# Editing a nanobody against a PhnB-like domain-containing protein

Target, a PhnB-like domain-containing protein from Bacillota: MKKLIPYLTTDHCKEAVDYYHAIFGGEIKNFQMSDGIPGFEQYPNKVLHAEIVINENLTLYLNDIFQTPVTEGNSVILGLEFDSEEEITNIYTALAEEGTIEMELQEAFWGAVHAKVVDKFGFSWELNWEK

Starting nanobody, numbered sequentially: QVQLQESGGGLVQAGGSLRLSCAASGTDLRGMVMGWYRQAPGKERELVAGILPTGNTFYADSVKSRFTISRDNAKNTVYLQMNSLKPEDTAVYYCAALDVRKGEVLYWGQGTQVTVSS

Predicted starting complex, target first:
């Protein structure tokens, strides 16, 4: 095994790529749209695949919905560990905007600064900074 | 070198079924968008079914609910199950692969003939 990469499937995926890139930074790679591919004329403006390489430990893959809707669930939460108070605060604020706060950014009983957020695309995040 | 080899075509009566296979060599299909296209005489080549690397599928309206695309990663093979076949399904069927992680390349198979008699 070398790394685990979340593959996020969502409607309006082009907007989602821009949203996560603005929040997390990094480099967008291997960005492939449906436009111009033979036979895909009924699926304009769909993301077939995109990668956001945030750092050596964190990469997101994304693709669009074509026909079958995805079912949003609560069985997977993406956990982020942070290096500083500033970093976790900035990321929390950005994810919470237009999202749902399940646990406000706060010092938890075990001593970490912690939050739980569902973002505007329906993905669940757990944010943690060990002081 | 990437090669795609279709098989499973043939002559079938209307209402019958066929299963097409597309075996790949020279690449791993896991990172690819796979598609089945068809071309009837005098018609443009059309996409009839696709499957994303995530397993999500999509179909042309003309084959929806009758055709099923699937993949077997262990065999490096993509399938098209065709049920309730109609004479208008008569065409050469092509397997295609798009390597979205290299950003550019669409590979084609040589095609297999499907003929549906009335």
């Amino acid at each position: 095994m070398k790394k685990l990469i979340p593959y996020l499937t969502t409607d309006h995926c082009k907007e989602a790529v821009d949203y996560y890139h603005a929040i997390f930074g990094g480099e967008i790679k291997n960005f492939q749209m449906s436009d111009g591919i033979p036979g895909f004329e009924q699926y304009p403006n769909k993301v077939l695949h995109a990668e956001i390489v945030i750092n050596e430990n964190l990469t997101l893959y994304l693709n669009d919905i074509f026909q079958t809707p995805v079912t949003e669930g609560n069985s997977v939460i993406l956990g982020l560990e942070f290096d500083s108070e500033e970093e976790i605060t900035n990321i929390y604020t950005a994810l919470a905007e237009e999202g749902t706060i399940e646990m406000e950014l706060q010092e938890a009983f075990w001593g970490a600064v912690h939050a739980k957020v569902v973002d505007k695309f329906g993905f669940s995040w757990e944010l943690n900074w060990e002081k | 070198q990437v090669q795609l080899q279709e098989s499973g075509g043939g002559l079938v009566q209307a209402g019958g079924s066929l299963r097409l296979s597309c075996a790949a060599s020279g690449t791993d299909l896991r990172g690819m968008v796979m598609g089945w296209y068809r071309q009837a005489p005098g018609k443009e080549r059309e996409l009839v079914a696709g499957i994303l690397p995530t397993g999500n599928t999509f179909y042309a309206d003309s084959v929806k609910s009758r055709f099923t695309i699937s993949r077997d990663n262990a065999k490096n093979t993509v399938y098209l199950q065709m049920n309730s076949l109609k004479p208008e399904d008569t065409a050469v069927y092509y397997c295609a692969a798009l390597d979205v992680r290299k950003g550019e390349v669409l590979y084609w198979g040589q095609g297999t003939q499907v003929t549906v008699s009335s």

Every structure and binding outcome described here is computed, not measured.

## L52V

Q: Binder L52, in CDR2, packs against target F66. True or false: L52V and the starting design are predicted to bind about equally?

A: False; the variant is predicted to bind worse and is dropped. Valine still reaches F66, but probably fills the space less well.

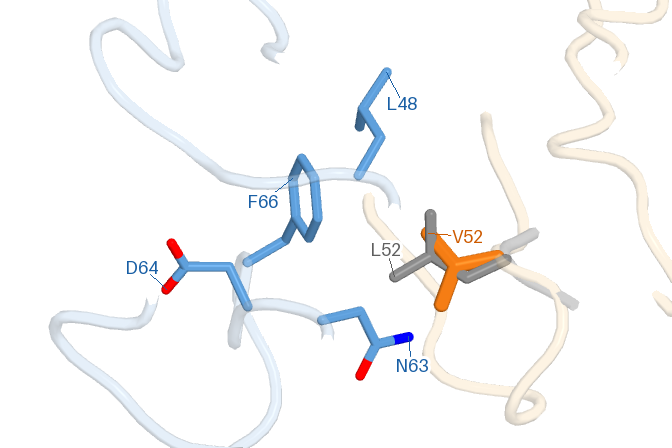
L52V near target L48, N63, D64 and F66, with the old side chain gray, the new orange and the target blue. Throughout, dashed lines are the polar contacts of just the one model drawn; the discussion ignores those that don't recur across predictions.

## N56I, G103D and E104K

Q: Binder N56 (CDR2) grazes target T9 and D64, while G103 and E104 (CDR3) graze target Q32. How do N56I, G103D and E104K affect predicted binding?

A: Positively, and this design becomes the incumbent. I56 packs against target T9 and F66, K104 hydrogen-bonds to the target D35 backbone, and D103 stays peripheral. Added nonpolar contact and the charge reversal near an aspartate may both help, but their contributions cannot be separated.

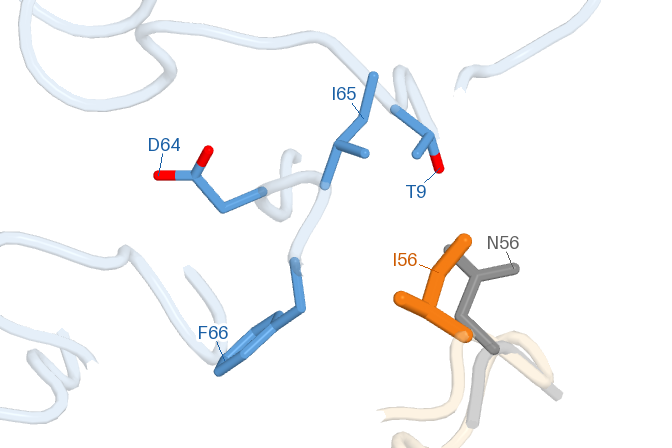
N56I beside target T9, D64, I65 and F66.

## D103E

Q: Binder D103 only brushes target Q32. Can D103E be regarded as beneficial for engaging the target?

A: No, it is predicted to be inconsequential, so D103 stays. Glutamate keeps the charge and the marginal contact. Binder I56 loses target F66 at no apparent cost.

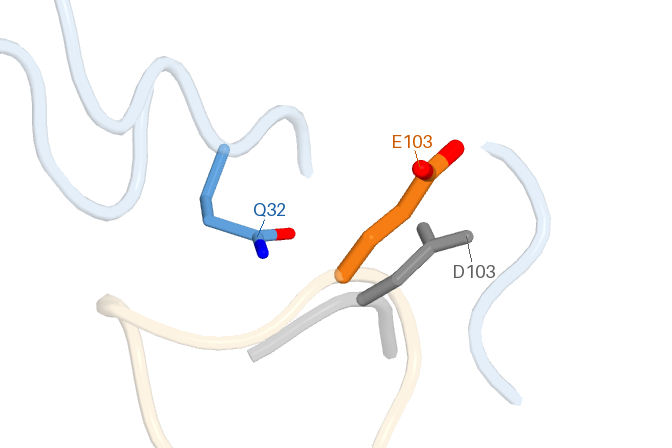
D103E beside target Q32.

## T54D

Q: Binder T54, in CDR2, packs against target Y7 and N63 and hydrogen-bonds to the latter. Would you expect T54D to destabilise the complex?

A: Yes, the modelled complex is less stable, and T54 stays. Aspartate keeps the Y7 contact and the hydrogen bond but no longer packs against N63. A partly buried charge may be costly here.

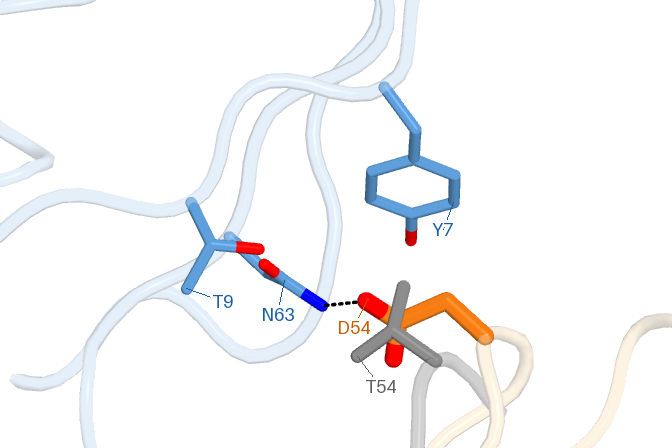
T54D among target Y7, T9 and N63.

## F58E and D103F

Q: Binder F58, in CDR2, nestles against target F40, Y43, F66 and Q67; D103 skims target Q32. Do F58E and D103F strengthen or weaken the modelled complex?

A: They weaken it greatly and are discarded. No reliable binding arrangement emerges. Putting a charge into an aromatic cluster is the likelier culprit, though neither edit is tested alone.

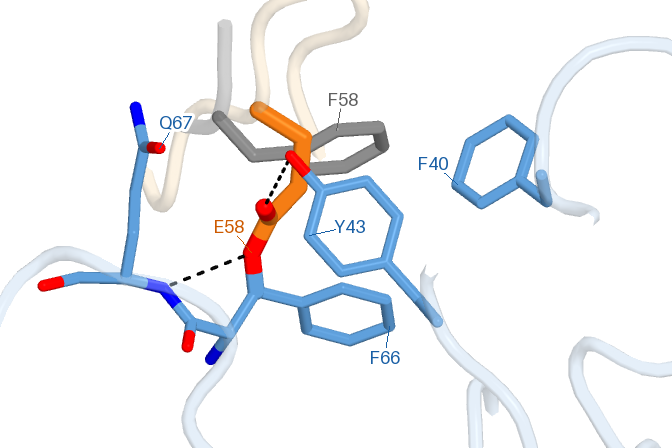
F58E facing target F40, Y43, F66 and Q67.

## K102L

Q: Binder K102, in CDR3, hydrogen-bonds through its backbone to target Q32. Is my colleague correct that K102L should bind more poorly than the incumbent?

A: No, predicted binding is comparable, and K102 stays. Leucine makes the same backbone bond, so the side chain seems to matter little.

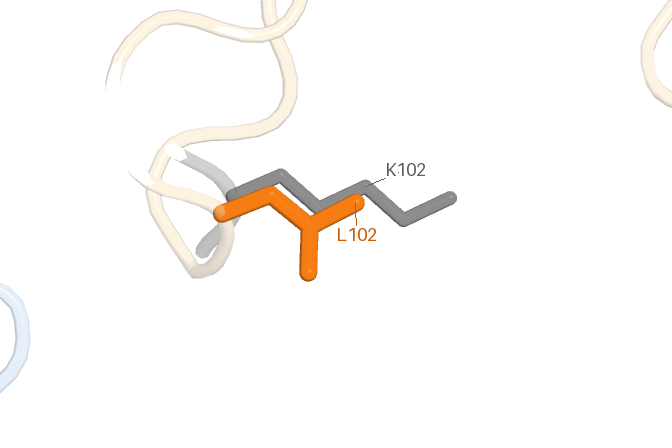
K102L, with no target residue close enough to be drawn.

## V33Q and K102M

Q: Binder V33, in CDR1, lightly touches target F40, and K102 has its backbone bond to target Q32. True or false: V33Q with K102M should bind about as well as the incumbent?

A: False; predicted binding is far worse, with no dependable placement on the target. Both edits are dropped. Since position 102 tolerates leucine, suspicion falls on the longer, polar glutamine beside F40.

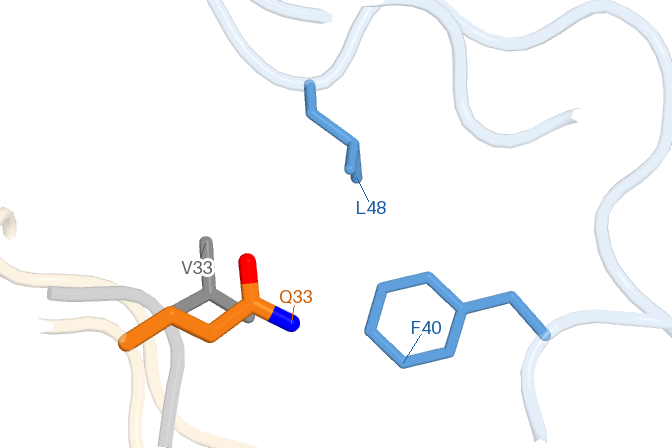
V33Q near target F40 and L48.

## L52W, F58T and Y59F

Q: In CDR2, L52 packs against target N63 and F66, F58 occupies the target's aromatic cluster, and Y59's backbone hydrogen-bonds to target Y43 and Q67. What do L52W, F58T and Y59F do to predicted binding?

A: They harm it severely, leaving the binder's position uncertain, and the incumbent stands. Tryptophan may crowd its site while threonine underfills the cluster, but no single edit can be blamed.

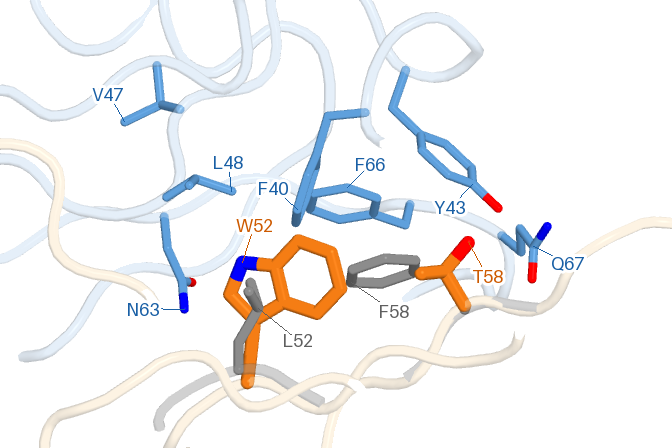
L52W and F58T laid onto the earlier design's pose, near target F40, Y43, V47, L48, N63, F66 and Q67.

## D103K

Q: Binder D103 lies at the fringe of target Q32. Does reversing its charge with D103K count as beneficial?

A: No, it makes no real predicted difference, and D103 remains. Lysine finds no lasting target contact, suggesting that charge matters little here.

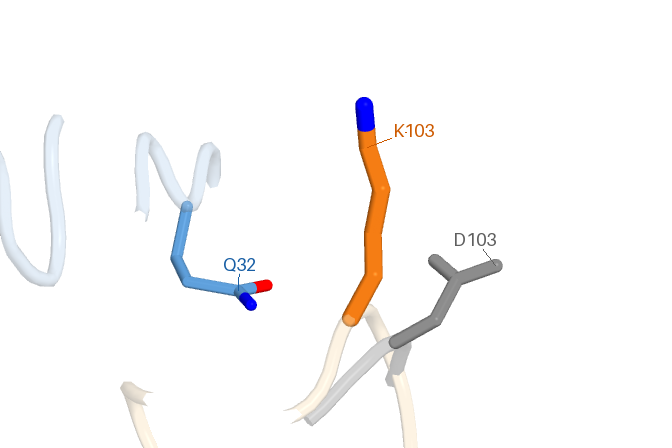
D103K near target Q32.

## I56N and V100Q

Q: Binder I56 rests on target T9 and F66, and V100, in CDR3, on target H49. Would you expect I56N with V100Q to destabilise the complex?

A: Yes, predicted stability falls, and neither edit is kept. Q100 packs against and hydrogen-bonds to H49, but N56 merely grazes T9, and binder L52 loses target N63. The lost nonpolar packing may outweigh the new polar contact.

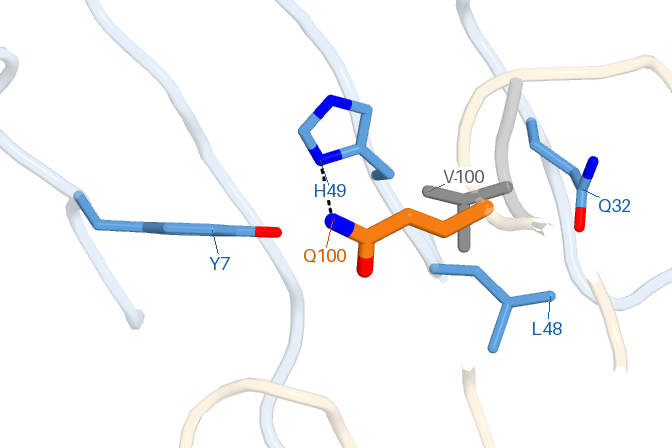
V100Q among target Y7, Q32, L48 and H49.

## P53I

Q: Binder P53, in CDR2, has no consistent target contact. Does P53I strengthen or weaken the modelled complex?

A: It strengthens it, giving a new incumbent. I53 touches target Y7 and H49 only lightly, and binder I56 loses target F66, so contacts hardly explain the gain. Removing proline's backbone constraint may let the loop settle better.

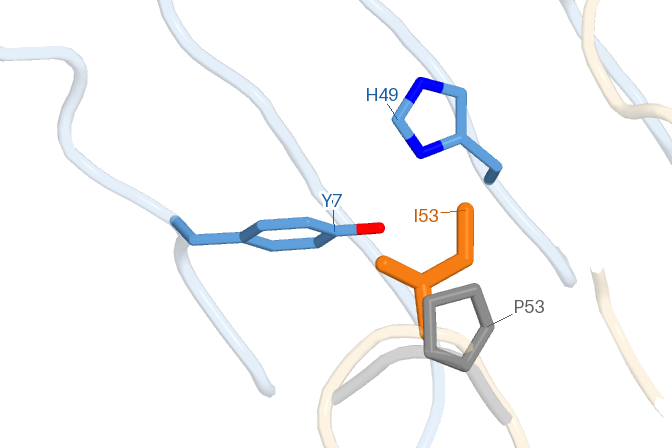
P53I near target Y7 and H49.

## L52Y

Q: Binder L52 now packs against target L48, N63 and F66. My colleague expects L52Y to bind more poorly than the incumbent. Do you agree?

A: Yes, predicted binding is much poorer, with no trustworthy arrangement, so L52 stays. Tyrosine is probably too bulky for a space that suits leucine.

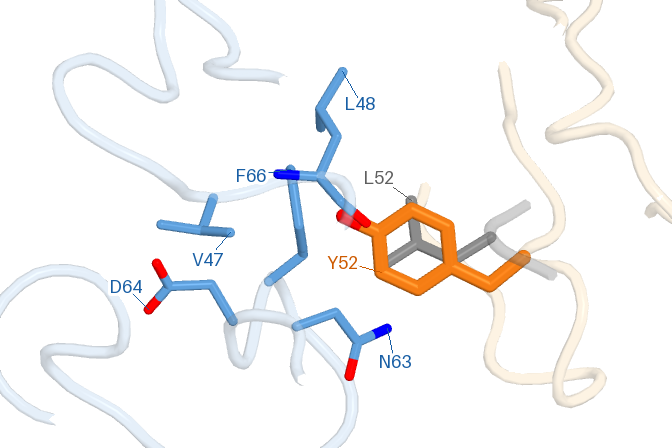
L52Y among target V47, L48, N63, D64 and F66.

## L52I, V100P and R101N

Q: Binder L52 contacts target L48, N63 and F66. In CDR3, V100 packs against target Q32 and H49, with a backbone bond to Q32, and R101 leans on target N30. True or false: L52I, V100P and R101N together leave predicted binding about equal?

A: False; it is far worse, and all are dropped. I52 loses L48, P100 only skims N30 and Q32, and N101 grazes N30. Isoleucine's different branching and proline's rigid backbone, which cannot donate a hydrogen bond, could each contribute.

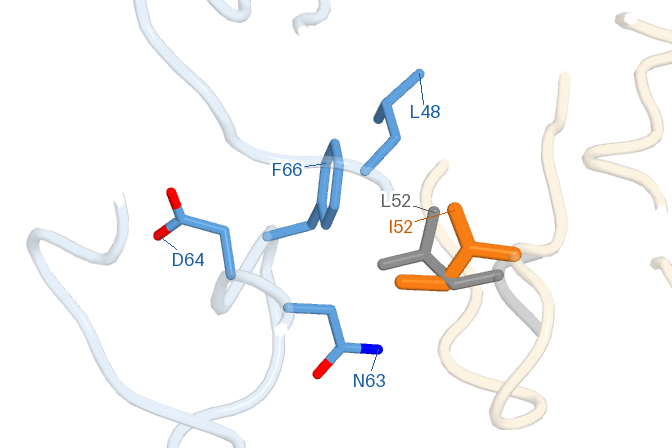
L52I beside target L48, N63, D64 and F66.

## L52H

Q: Binder L52 sits between target L48, N63 and F66. How is predicted binding affected by L52H?

A: Very negatively, so leucine remains. Histidine packs against target Y7, L48 and N63 and hydrogen-bonds to N63 and the L48 backbone, but loses F66. Those bonds apparently cannot replace leucine's nonpolar fit.

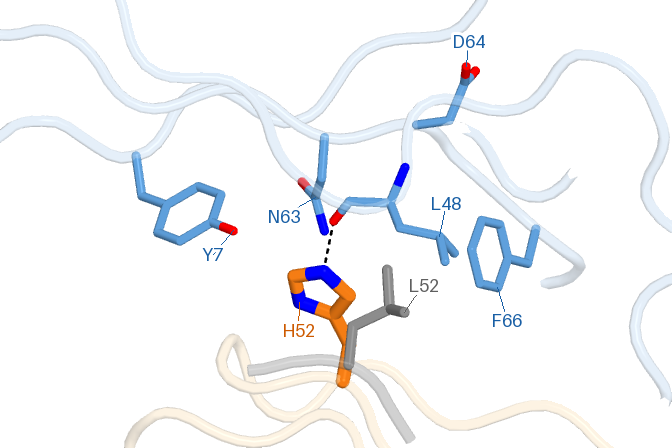
L52H among target Y7, L48, N63, D64 and F66.

## F58Y, L98Y and K104Q

Q: Binder F58 contacts target F40, Y43, F66 and Q67. In CDR3, L98 packs against target I37, and K104 now brushes target Q32, D35 and G36. Can F58Y, L98Y and K104Q be regarded as beneficial?

A: No, they are predicted to be highly detrimental and are discarded. Y58 hydrogen-bonds to target Q42 but loses F40. Y98 keeps I37 and adds packing and a hydrogen bond with Q32, which Q104 only grazes. A disturbed aromatic cluster is one possible cause.

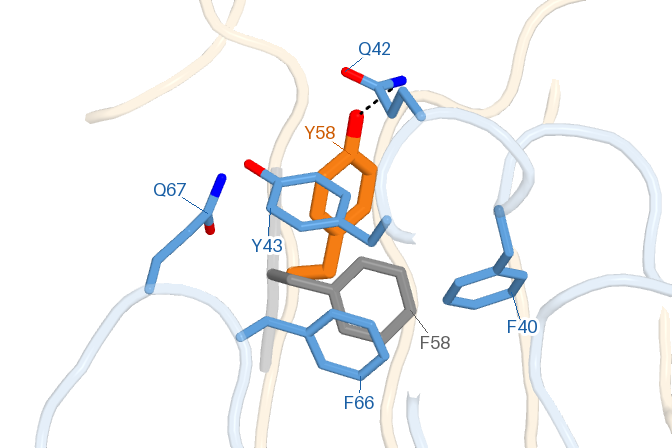
F58Y among target F40, Q42, Y43, F66 and Q67.

## T54S and R101S

Q: Binder T54 packs against target Y7 and N63, hydrogen-bonding to N63, and R101 rests on target N30. Would you expect T54S with R101S to destabilise the complex?

A: No, the modelled complex is stabilised, and both edits are kept. Serine at 54 preserves the Y7 contact and the N63 bond without adding charge, while S101 just brushes N30. Packing decreases, so contacts do not explain the gain, and neither edit can claim it alone.

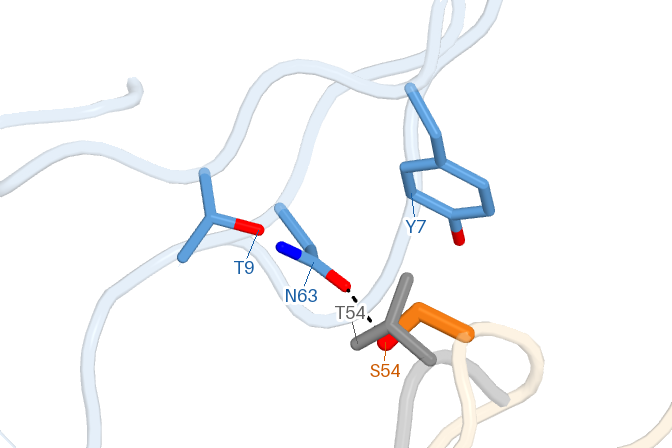
T54S beside target Y7, T9 and N63.

## The resulting design

The best design carries P53I, T54S, N56I, R101S, G103D and E104K. It is predicted to bind far better than the start, with a confidently modelled interface.

Final sequence: QVQLQESGGGLVQAGGSLRLSCAASGTDLRGMVMGWYRQAPGKERELVAGILISGITFYADSVKSRFTISRDNAKNTVYLQMNSLKPEDTAVYYCAALDVSKDKVLYWGQGTQVTVSS

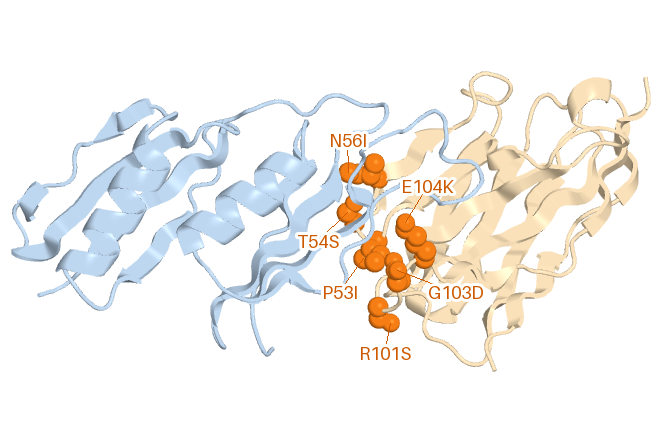
The whole final complex, with the target pale blue, the binder pale orange and the side chains that differ from the start as orange spheres.

## What this target wants

The predictions favor a closely fitted, largely nonpolar CDR2. Leucine at 52, against target L48, N63 and F66, beats smaller, bulkier and polar alternatives. Phenylalanine at 58 meets target F40, Y43, F66 and Q67, and every design replacing it fares far worse, although each carries other edits. Isoleucine suits 53 and apparently 56, against target H49 and T9 respectively. Position 54 seems to want a small, neutral partner for target N63.

In CDR3, the favored design places nonpolar L98, V100 and L106 against target I37, H49 and P38, with K104 touching I37 and backbone-bonded to Q32. Framework Y37 and L47, never edited, cover target P38 to F40. Positions 102 and 103 tolerate the single edits tried.

The predictions argue against a negative charge at 54 or 58, probably against glutamine at 33, and against trading nonpolar packing for extra hydrogen bonds.